# Substitutions in a minibinder against a phosphoglycerate mutase

The target was the 2,3-bisphosphoglycerate-dependent phosphoglycerate mutase from Kiritimatiellales.

Target sequence: MPKTLYLVRHAKSDWNTGKADFDRPLNKRGRRDAPEMGRRLKERNALPGAIVCSPAKRARETLELLDLGIDTTDNENIYEASAGMLMEIVQDLDDRLDSAMLIGHNPAMTWLASQLTGVRIEGMPTCAIATIHLDSTHWNQAGTCPAKLLDLDYPNKPS

Starting binder sequence: SFLVMIPIWVSEFERYSKVLAENGIDVTKAVAIFEGYLKDPLKGRSSIFDYYEHVREMYEKLV

Predicted structure:
């Protein structure tokens, strides 16, 4: 089966808490946006087989508020990752998964999406979901196989 | 490539910060954060773009 990859940038975060960056939570807008994006995924029946999430609080809260009910693994390497590190994480995914979701941070999320698809993406907005088709039955071919950006959805996207 | 995309938002940060400062908005802390990131980009990769967007939003409210 060809692979479907969902790349998610965490929802909008709060700058006024005085917390360390790792512990910085979502703001009010982020807490509103994440449930809406989860609703859109469920409505389209676009549910990943597994989720790999940054352990940073803003990413974990985004995951919680997406409310997808999917098996989740934290991966410490997503926090502070380069696009190259994210590519390695994708390449190491279990081939029994037909689809997977990564939840992480910009700019690395945007650059990974651009590198996989060849589409110039200037910046994934907060809580954006890039849906990418990989023309391969093996995750380790990510970055070398043909890939297509099927959709880039985000809060308040014009219709 | 990956590295080509970094300079664009850095130069935008510099432009926004300059305009904000010229209009009496205190950007001293923001400038210090960005200068610190440029000296040690292995730390703050996951936060610096969030902060850039925060500064951009302040700029957009001004204009």
């Amino acid at each position: 089966m060809p692979k479907t990859l969902y790349l998610v940038r965490h929802a909008k975060s709060d700058w006024n808490t005085g917390k360390a960056d790792f512990d910085r939570p979502l703001n009010k807008r982020g807490r509103r946006d994440a449930p809406e994006m989860g609703r859109r995924l469920k409505e389209r029946n676009a549910l990943p087989g597994a989720i790999v999430c940054s352990p940073a609080k803003r990413a974990r809260e985004t995951l919680e508020l997406l409310d997808l009910g999917i098996d989740t693994t934290d991966n410490e390497n997503i926090y502070e990752a380069s696009a190259g590190m994210l590519m390695e994480i994708v390449q190491d995914l279990d081939d029994r998964l037909d689809s997977a979701m990564l939840i992480g941070h910009n700019p690395a999320m945007t650059w990974l999406a651009s590198q996989l698809t060849g589409v110039r993406i200037e910046g994934m907005p907060t809580c954006a979901i890039a849906t990418i088709h990989l023309d391969s039955t093996h995750w380790n071919q990510a970055g070398t196989c043909p890939a297509k950006l099927l959709d880039l959805d985000y809060p308040n996207k014009p219709s | 490539s990956f590295l080509v995309m970094i300079p664009i938002w850095v130069s935008e940060f510099e432009r926004y910060s300059k305009v904000l400062a010229e209009n009496g908005i205190d950007v001293t802390k923001a400038v210090a954060i960005f200068e610190g990131y440029l000296k040690d980009p292995l730390k703050g990769r996951s936060s610096i773009f969030d902060y850039y967007e925060h500064v951009r939003e302040m700029y957009e409210k001004l204009v």

Nothing here rests on a binding measurement; every structure and outcome is a prediction.

## Alanine in place of Asp50

The first mutant put alanine in place of Asp50, on the binder's third helix. In the starting design, our initial baseline, this aspartate formed salt bridges with the target's Arg9, Arg24 and Arg58, hydrogen-bonded to its His10 and lay against its Trp15. The predicted interaction lost strength against the baseline. The mutant could not be placed reliably on the target, probably because a methyl group offers nothing to a cluster of positive charges.

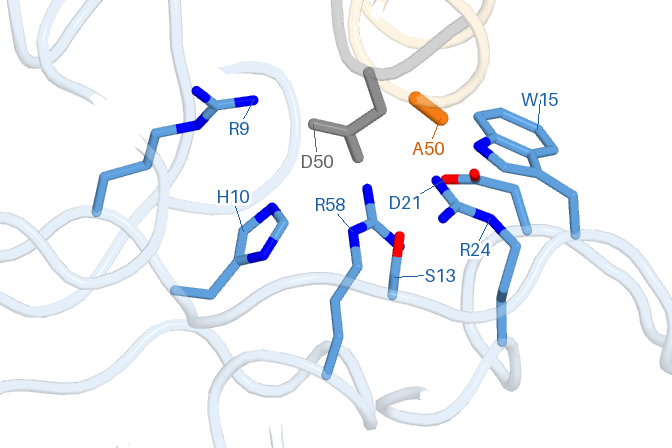
Alanine (orange) in place of binder Asp50 (gray), overlaid on the baseline pose, with target residues including Arg9, Arg24 and Arg58 in blue. Dashes in these pictures mark polar contacts in a single prediction; the description keeps to bonds found in a majority of the models.

## Isoleucine in place of Glu53

About a turn further along, isoleucine replaced the binder's Glu53, which had paired with target Arg9. The computed result was a loss of binding. No dependable pose emerged, and the likely cause was the exchange of a charged partner for a branched hydrocarbon.

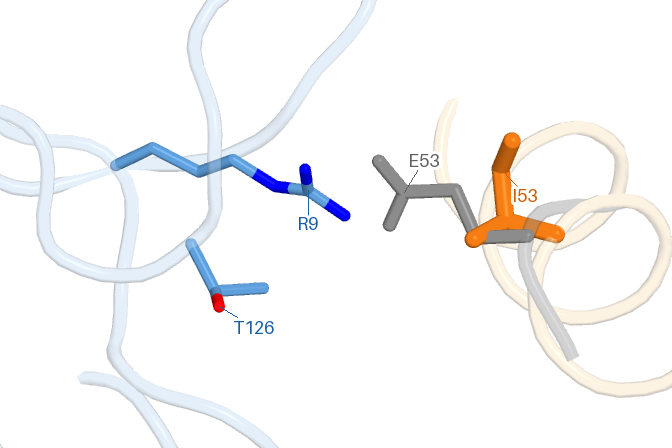
Isoleucine in place of binder Glu53, with target Arg9 and Thr126.

## Leucine in place of Asp50

Leucine went in for the binder's Asp50, the partner of the target's arginine cluster and His10. This substitution was expected to lower affinity. The binding mode became uncertain. Leucine branches much as aspartate does, which suggested that shape could not stand in for charge.

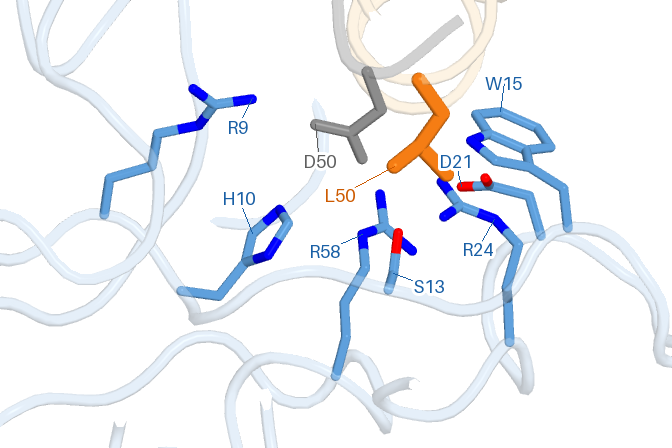
Leucine in place of binder Asp50, overlaid on the baseline pose, with target Arg9, His10, Arg24 and Arg58.

## Glycine in place of Asp50

Glycine removed the side chain with which binder Asp50 reached the target's arginines, His10 and Trp15. Of the two designs, the better predicted binder was the baseline. The mutant had no well-defined position on the target. Besides giving up the carboxylate, glycine may have loosened the helix.

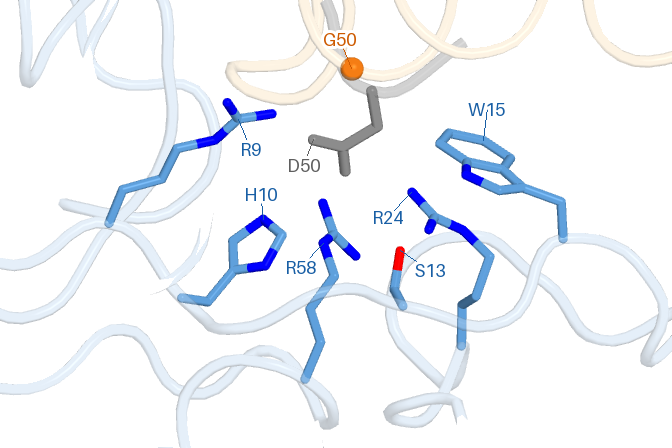
Glycine in place of binder Asp50, with target Arg9, Trp15, Arg24 and Arg58.

## Arginine in place of His54

Arginine replaced His54, a residue of the binder's third helix that rested on target Trp15. The modelled interaction was weaker than the baseline's. Its geometry was too uncertain to interpret, though a long, positive side chain may have been unwelcome near so basic a surface.

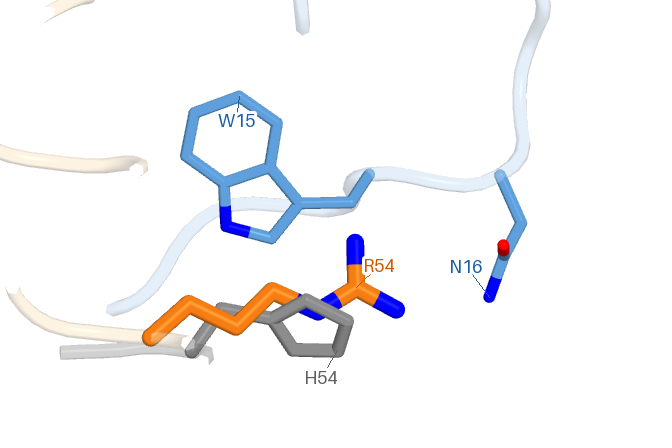
Arginine in place of binder His54, with target Trp15 and Asn16.

## Histidine in place of Asp50

This mutant set histidine where binder Asp50 had bridged the target's arginines. The predicted consequence was poorer binding, again without a trustworthy pose. Histidine can hydrogen-bond but is not an acid, so the missing negative charge was the simplest explanation common to it, alanine, leucine and glycine.

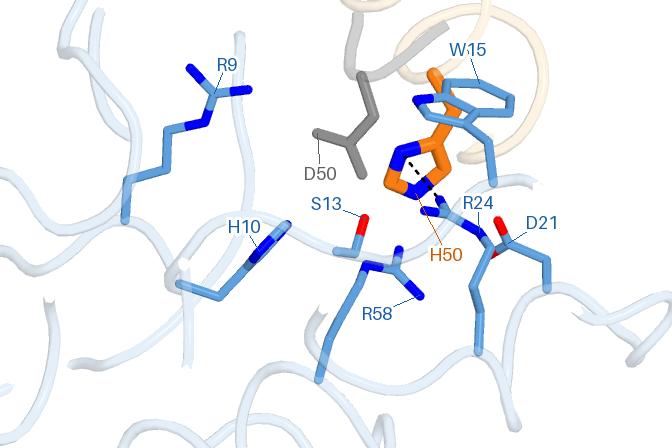
Histidine in place of binder Asp50, with target Arg9, His10, Arg24 and Arg58.

## Leucine in place of Tyr51

Leucine replaced Tyr51, which leaned on target Trp15 from the binder's third helix. The substitution was expected to raise affinity greatly, and this mutant became the baseline.

Leu51 still lay against Trp15, and the differences appeared elsewhere. Binder Trp9 came onto target Trp111, and the side chain of binder Ser46 gained hydrogen bonds to target Arg58 and Glu80. Ser46 gave up its backbone bond to Arg58 and its contact with target Tyr79, while binder Gly44 lost its backbone bond to Glu80. The smaller side chain may have let the binder settle more comfortably while preserving a hydrophobic contact with the indole.

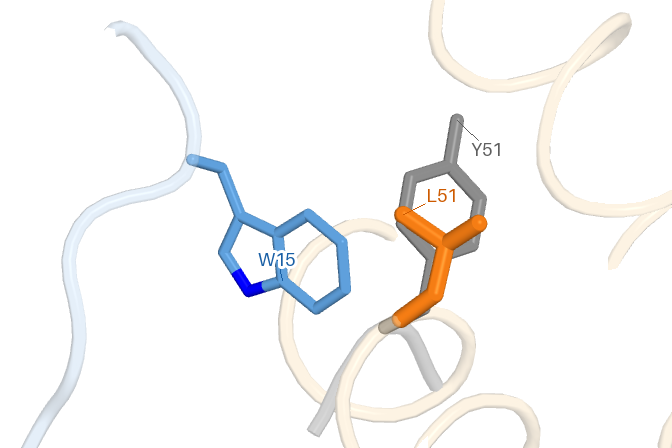
Leucine in place of binder Tyr51, with target Trp15.

## Tyrosine in place of Ser46 and tryptophan in place of Phe49

Tyrosine replaced Ser46 and tryptophan replaced Phe49, both on the binder's third helix. The serine had hydrogen-bonded to target Arg58 and Glu80 and touched His105, while the phenylalanine covered target Asn106 and Pro107. Between mutant and baseline, the predictions favored the baseline by a wide margin. No convincing complex formed. Both new residues were bulkier, making crowding plausible, but their effects could not be separated.

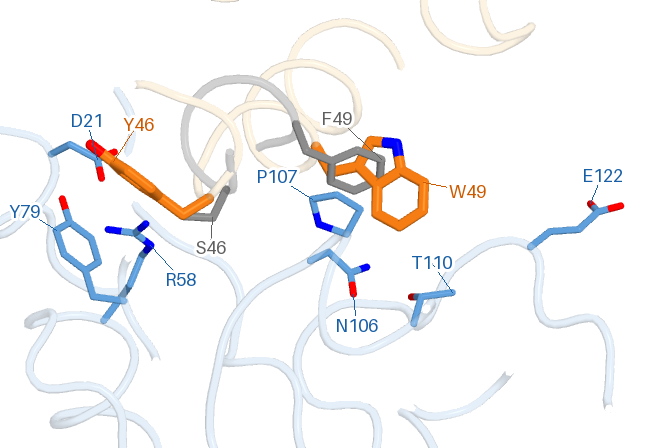
Tyrosine and tryptophan in place of binder Ser46 and Phe49, with target Arg58, Tyr79, Asn106 and Pro107.

## Tyrosine in place of Glu53

Tyrosine took the position from which binder Glu53 made its salt bridge to target Arg9. The computed interaction lost a great deal of strength, and the binder's placement was unresolved. As with isoleucine, the absence of an acid opposite the arginine seemed the likely cause.

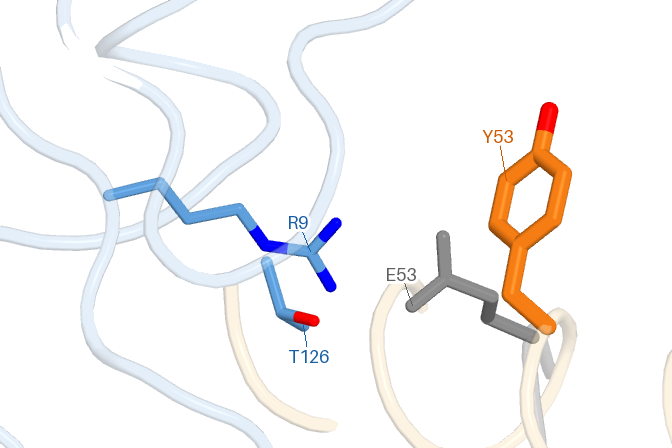
Tyrosine in place of binder Glu53, with target Arg9 and Thr126.

## Valine in place of Trp9

On the binder's first helix, valine replaced Trp9, which lay over target Pro107 and Trp111. The result was essentially no change in predicted binding, and the baseline kept its tryptophan.

Valine made no lasting contact. Binder Met5 also left Trp111, and binder Ser46 and Ser47 lost hydrogen bonds to target Glu80. Meanwhile, binder Ile33 and Tyr37 came against target Trp15, and Tyr37 bonded to target Asp21. These gains may have offset the losses.

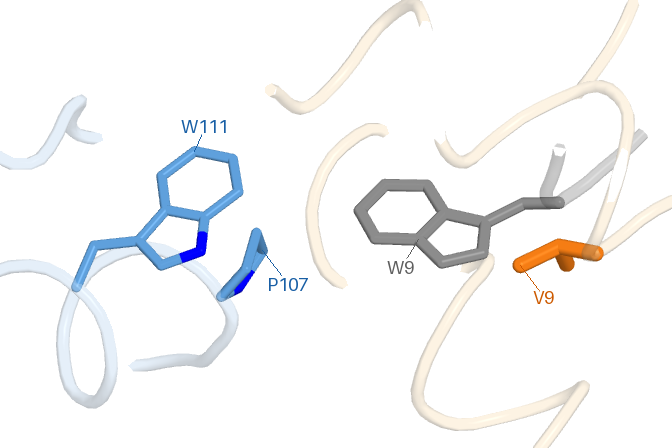
Valine in place of binder Trp9, with target Pro107 and Trp111.

## Phenylalanine in place of Tyr37 and lysine in place of Phe49

Phenylalanine replaced Tyr37, which only grazed target Trp15 and Asp21 from the binder's second helix, and lysine replaced binder Phe49, which sat on target Asn106 and Pro107. Together they were expected to lower affinity sharply. There was no reliable pose to inspect. Trading a packed ring for a positive charge looked the more disruptive change, but neither substitution was tested alone.

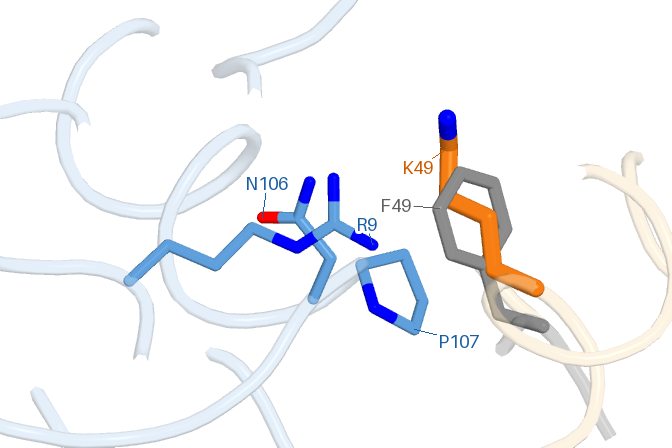
Lysine in place of binder Phe49, with target Arg9, Asn106 and Pro107.

## Phenylalanine in place of Leu51 and glutamine in place of Glu53

Here the binder took phenylalanine in place of Leu51, a contact for target Trp15, and glutamine in place of Glu53, the partner of target Arg9. The better modelled binder was the baseline, by far. The mutant found no settled arrangement. It combined a neutral residue at 53 with a return to an aromatic ring at 51, and either could have contributed.

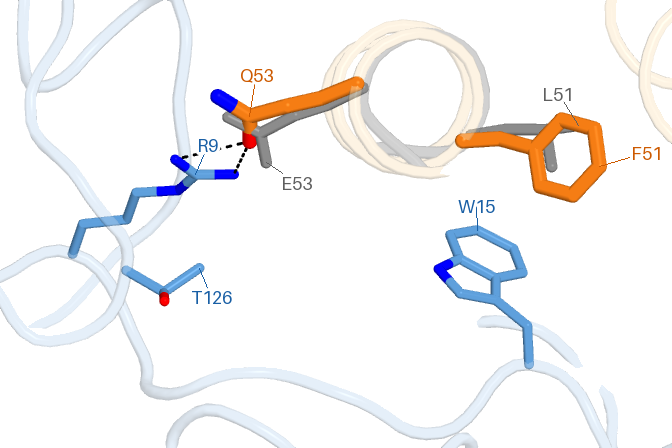
Phenylalanine and glutamine in place of binder Leu51 and Glu53, with target Arg9, Trp15 and Thr126.

## Arginine in place of Phe2

Arginine replaced Phe2, which met target Trp111 from the start of the binder's first helix. The predicted interaction fell far below the baseline's in strength.

Arg2 still lay against Trp111. Binder Tyr37 gained a hydrogen bond to target Asp21, while binder Ser46 and Ser47 lost theirs to target Arg58 and Glu80, respectively. These shifts hardly explained so large a drop; perhaps a charged group suited this hydrophobic patch much less than a phenyl ring.

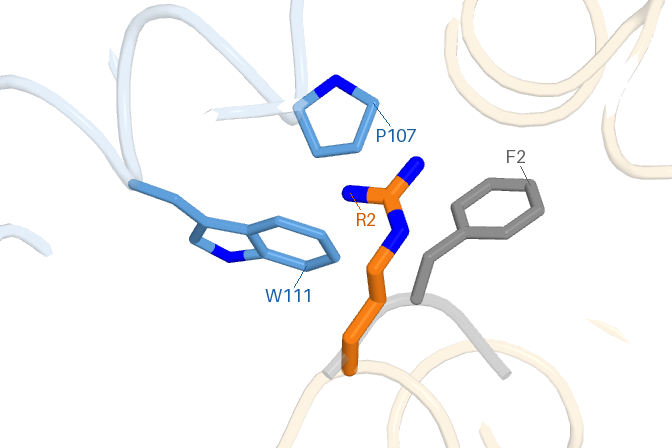
Arginine in place of binder Phe2, with target Pro107 and Trp111.

## Alanine in place of Ser47

Alanine replaced Ser47 on the binder's third helix, where the serine hydrogen-bonded to target Asp21 and Glu80. The result was an improvement in computed binding, and the mutant became the baseline, now carrying Leu51 and Ala47.

The alanine only brushed target Trp15, Asp21 and Arg24. Elsewhere, binder Phe2 reached target Pro107, binder Arg45 bonded to the backbone of target Glu80, and binder His54 bonded to target Lys12. Binder Ser46 lost a hydrogen bond to Glu80, and binder Asp50 eased off Trp15. The serine's bonds may barely have repaid the cost of stripping water from its hydroxyl, and alanine also favors a helix.

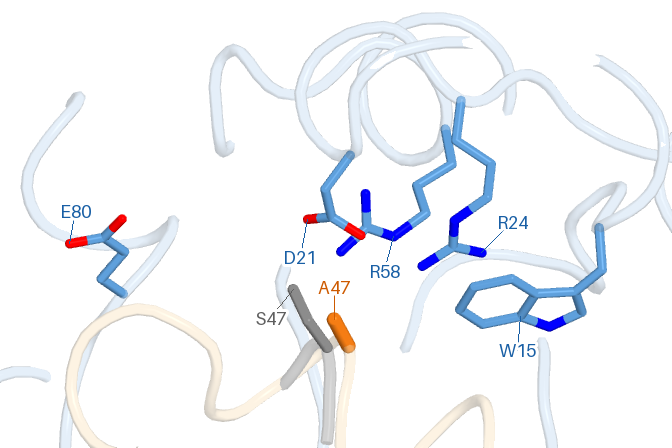
Alanine in place of binder Ser47, with target Trp15, Asp21, Arg24 and Glu80.

## Aspartate in place of Glu53

Aspartate in place of binder Glu53 shortened the side chain that paired with target Arg9. It was expected to leave affinity about intact, and was not carried forward. The salt bridge survived, and binder Asp50 regained its contact with target Trp15. Set beside isoleucine and tyrosine, this suggested that charge mattered more than reach at position 53.

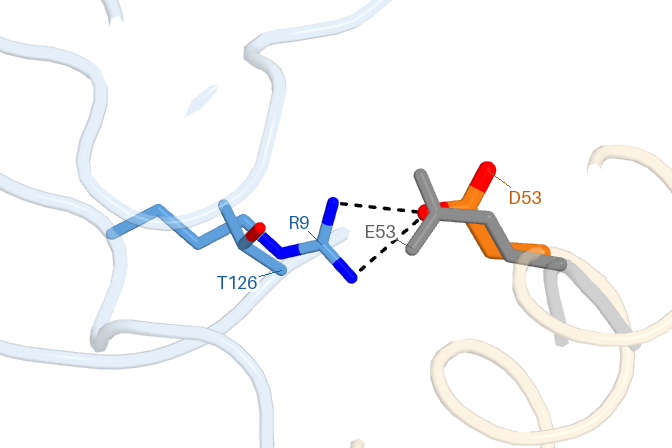
Aspartate in place of binder Glu53, with target Arg9 and Thr126.

## Leucine in place of Ala30 and histidine in place of Gly44

Leucine replaced Ala30 on the binder's second helix, and histidine replaced Gly44 on its third. Neither old residue touched the target consistently. Of the two designs, the better predicted binder was the mutant, and both substitutions joined the baseline.

Leu30 made glancing contact with target Trp15, as did His44 with target Glu80, and binder Ala47 settled against target Asp21. Such light contacts did not clearly explain the gain. The pair may have filled out the rim of the interface or steadied the helices, and neither could be credited alone.

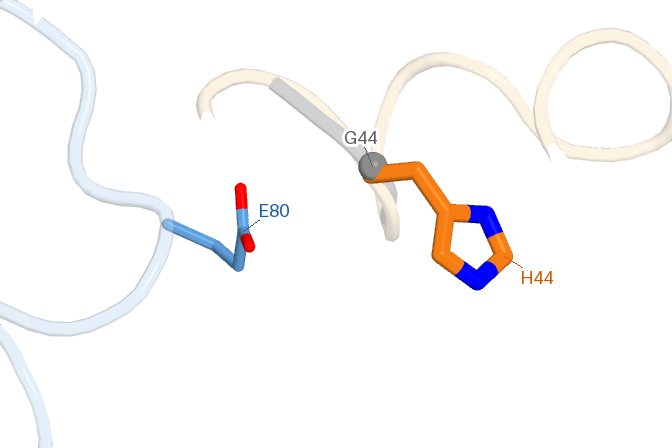
Histidine in place of binder Gly44, with target Glu80.

## Tyrosine in place of Ser46 and serine in place of Asp50

Tyrosine replaced binder Ser46, which engaged target Arg58, Glu80 and His105, and serine replaced binder Asp50 at the target's arginine cluster. The modelled interaction was much weaker than that of the baseline, which was retained.

Tyr46 hydrogen-bonded to the backbone of target Glu80, Ala81 and Ser82 and pressed against Glu80, Ala81 and Pro107. Ser50 kept only the contact with target Trp15, and binder Trp9 left target Trp111. The lost salt bridges probably outweighed the new contacts, as the single substitutions at 50 suggested, although the tyrosine may have carried its own cost.

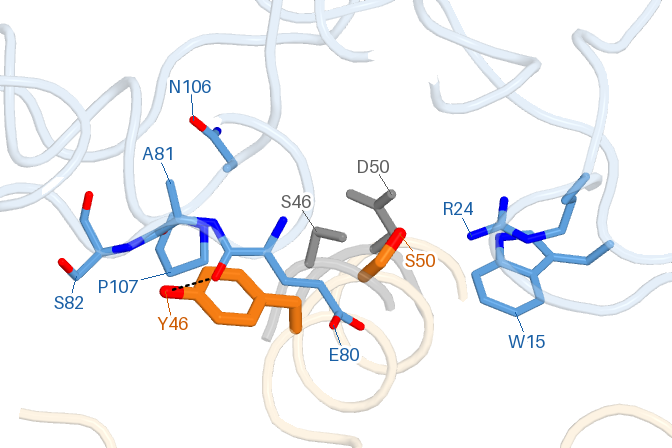
Tyrosine and serine in place of binder Ser46 and Asp50, with target Trp15, Arg24, Glu80, Ala81, Ser82 and Pro107.

## What this target wants from a binder

The best design carried leucine in place of Ala30, histidine in place of Gly44, alanine in place of Ser47 and leucine in place of Tyr51. It was predicted to bind far better than the starting design, with a confidently modelled interface.

Final binder sequence: SFLVMIPIWVSEFERYSKVLAENGIDVTKLVAIFEGYLKDPLKHRSAIFDLYEHVREMYEKLV

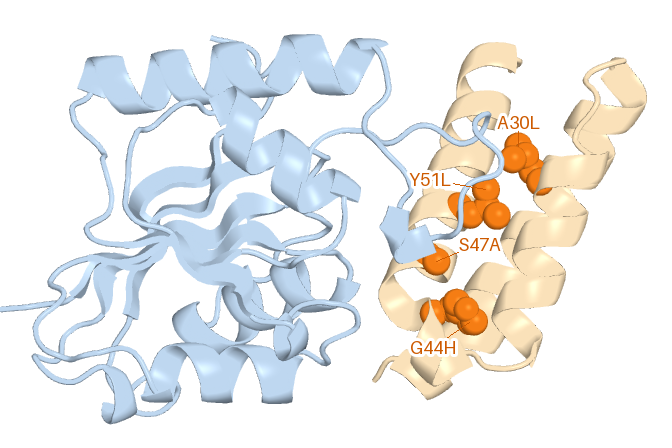
The final complex, with the target pale blue, the binder pale orange and the side chains that differ from the start as orange spheres.

The predictions favored a third helix that presented acids to the target's basic residues. Binder Asp50 engaged target Arg9, Arg24, Arg58 and His10, and tolerated none of the replacements tried. Position 53 needed a carboxylate for Arg9, from either glutamate or aspartate. Binder Glu57, never varied, paired with target Lys12 and Arg29.

Around these charges, the models favored packing on the target's tryptophans. At Trp15, leucine served much better than tyrosine at binder position 51, and histidine better than arginine at 54. Trp111 was covered by binder Phe2, Met5 and Trp9, of which Trp9 could give way to valine at little cost. Alanine was preferred to serine at binder position 47, and Leu30 and His44 helped as a pair.

The predictions argued against removing the acid at binder position 50 or 53, and against arginine at 2 or 54. They also supported keeping a small hydrogen-bonding serine at 46 and a phenylalanine at 49, though less firmly, since those positions changed only in double mutants.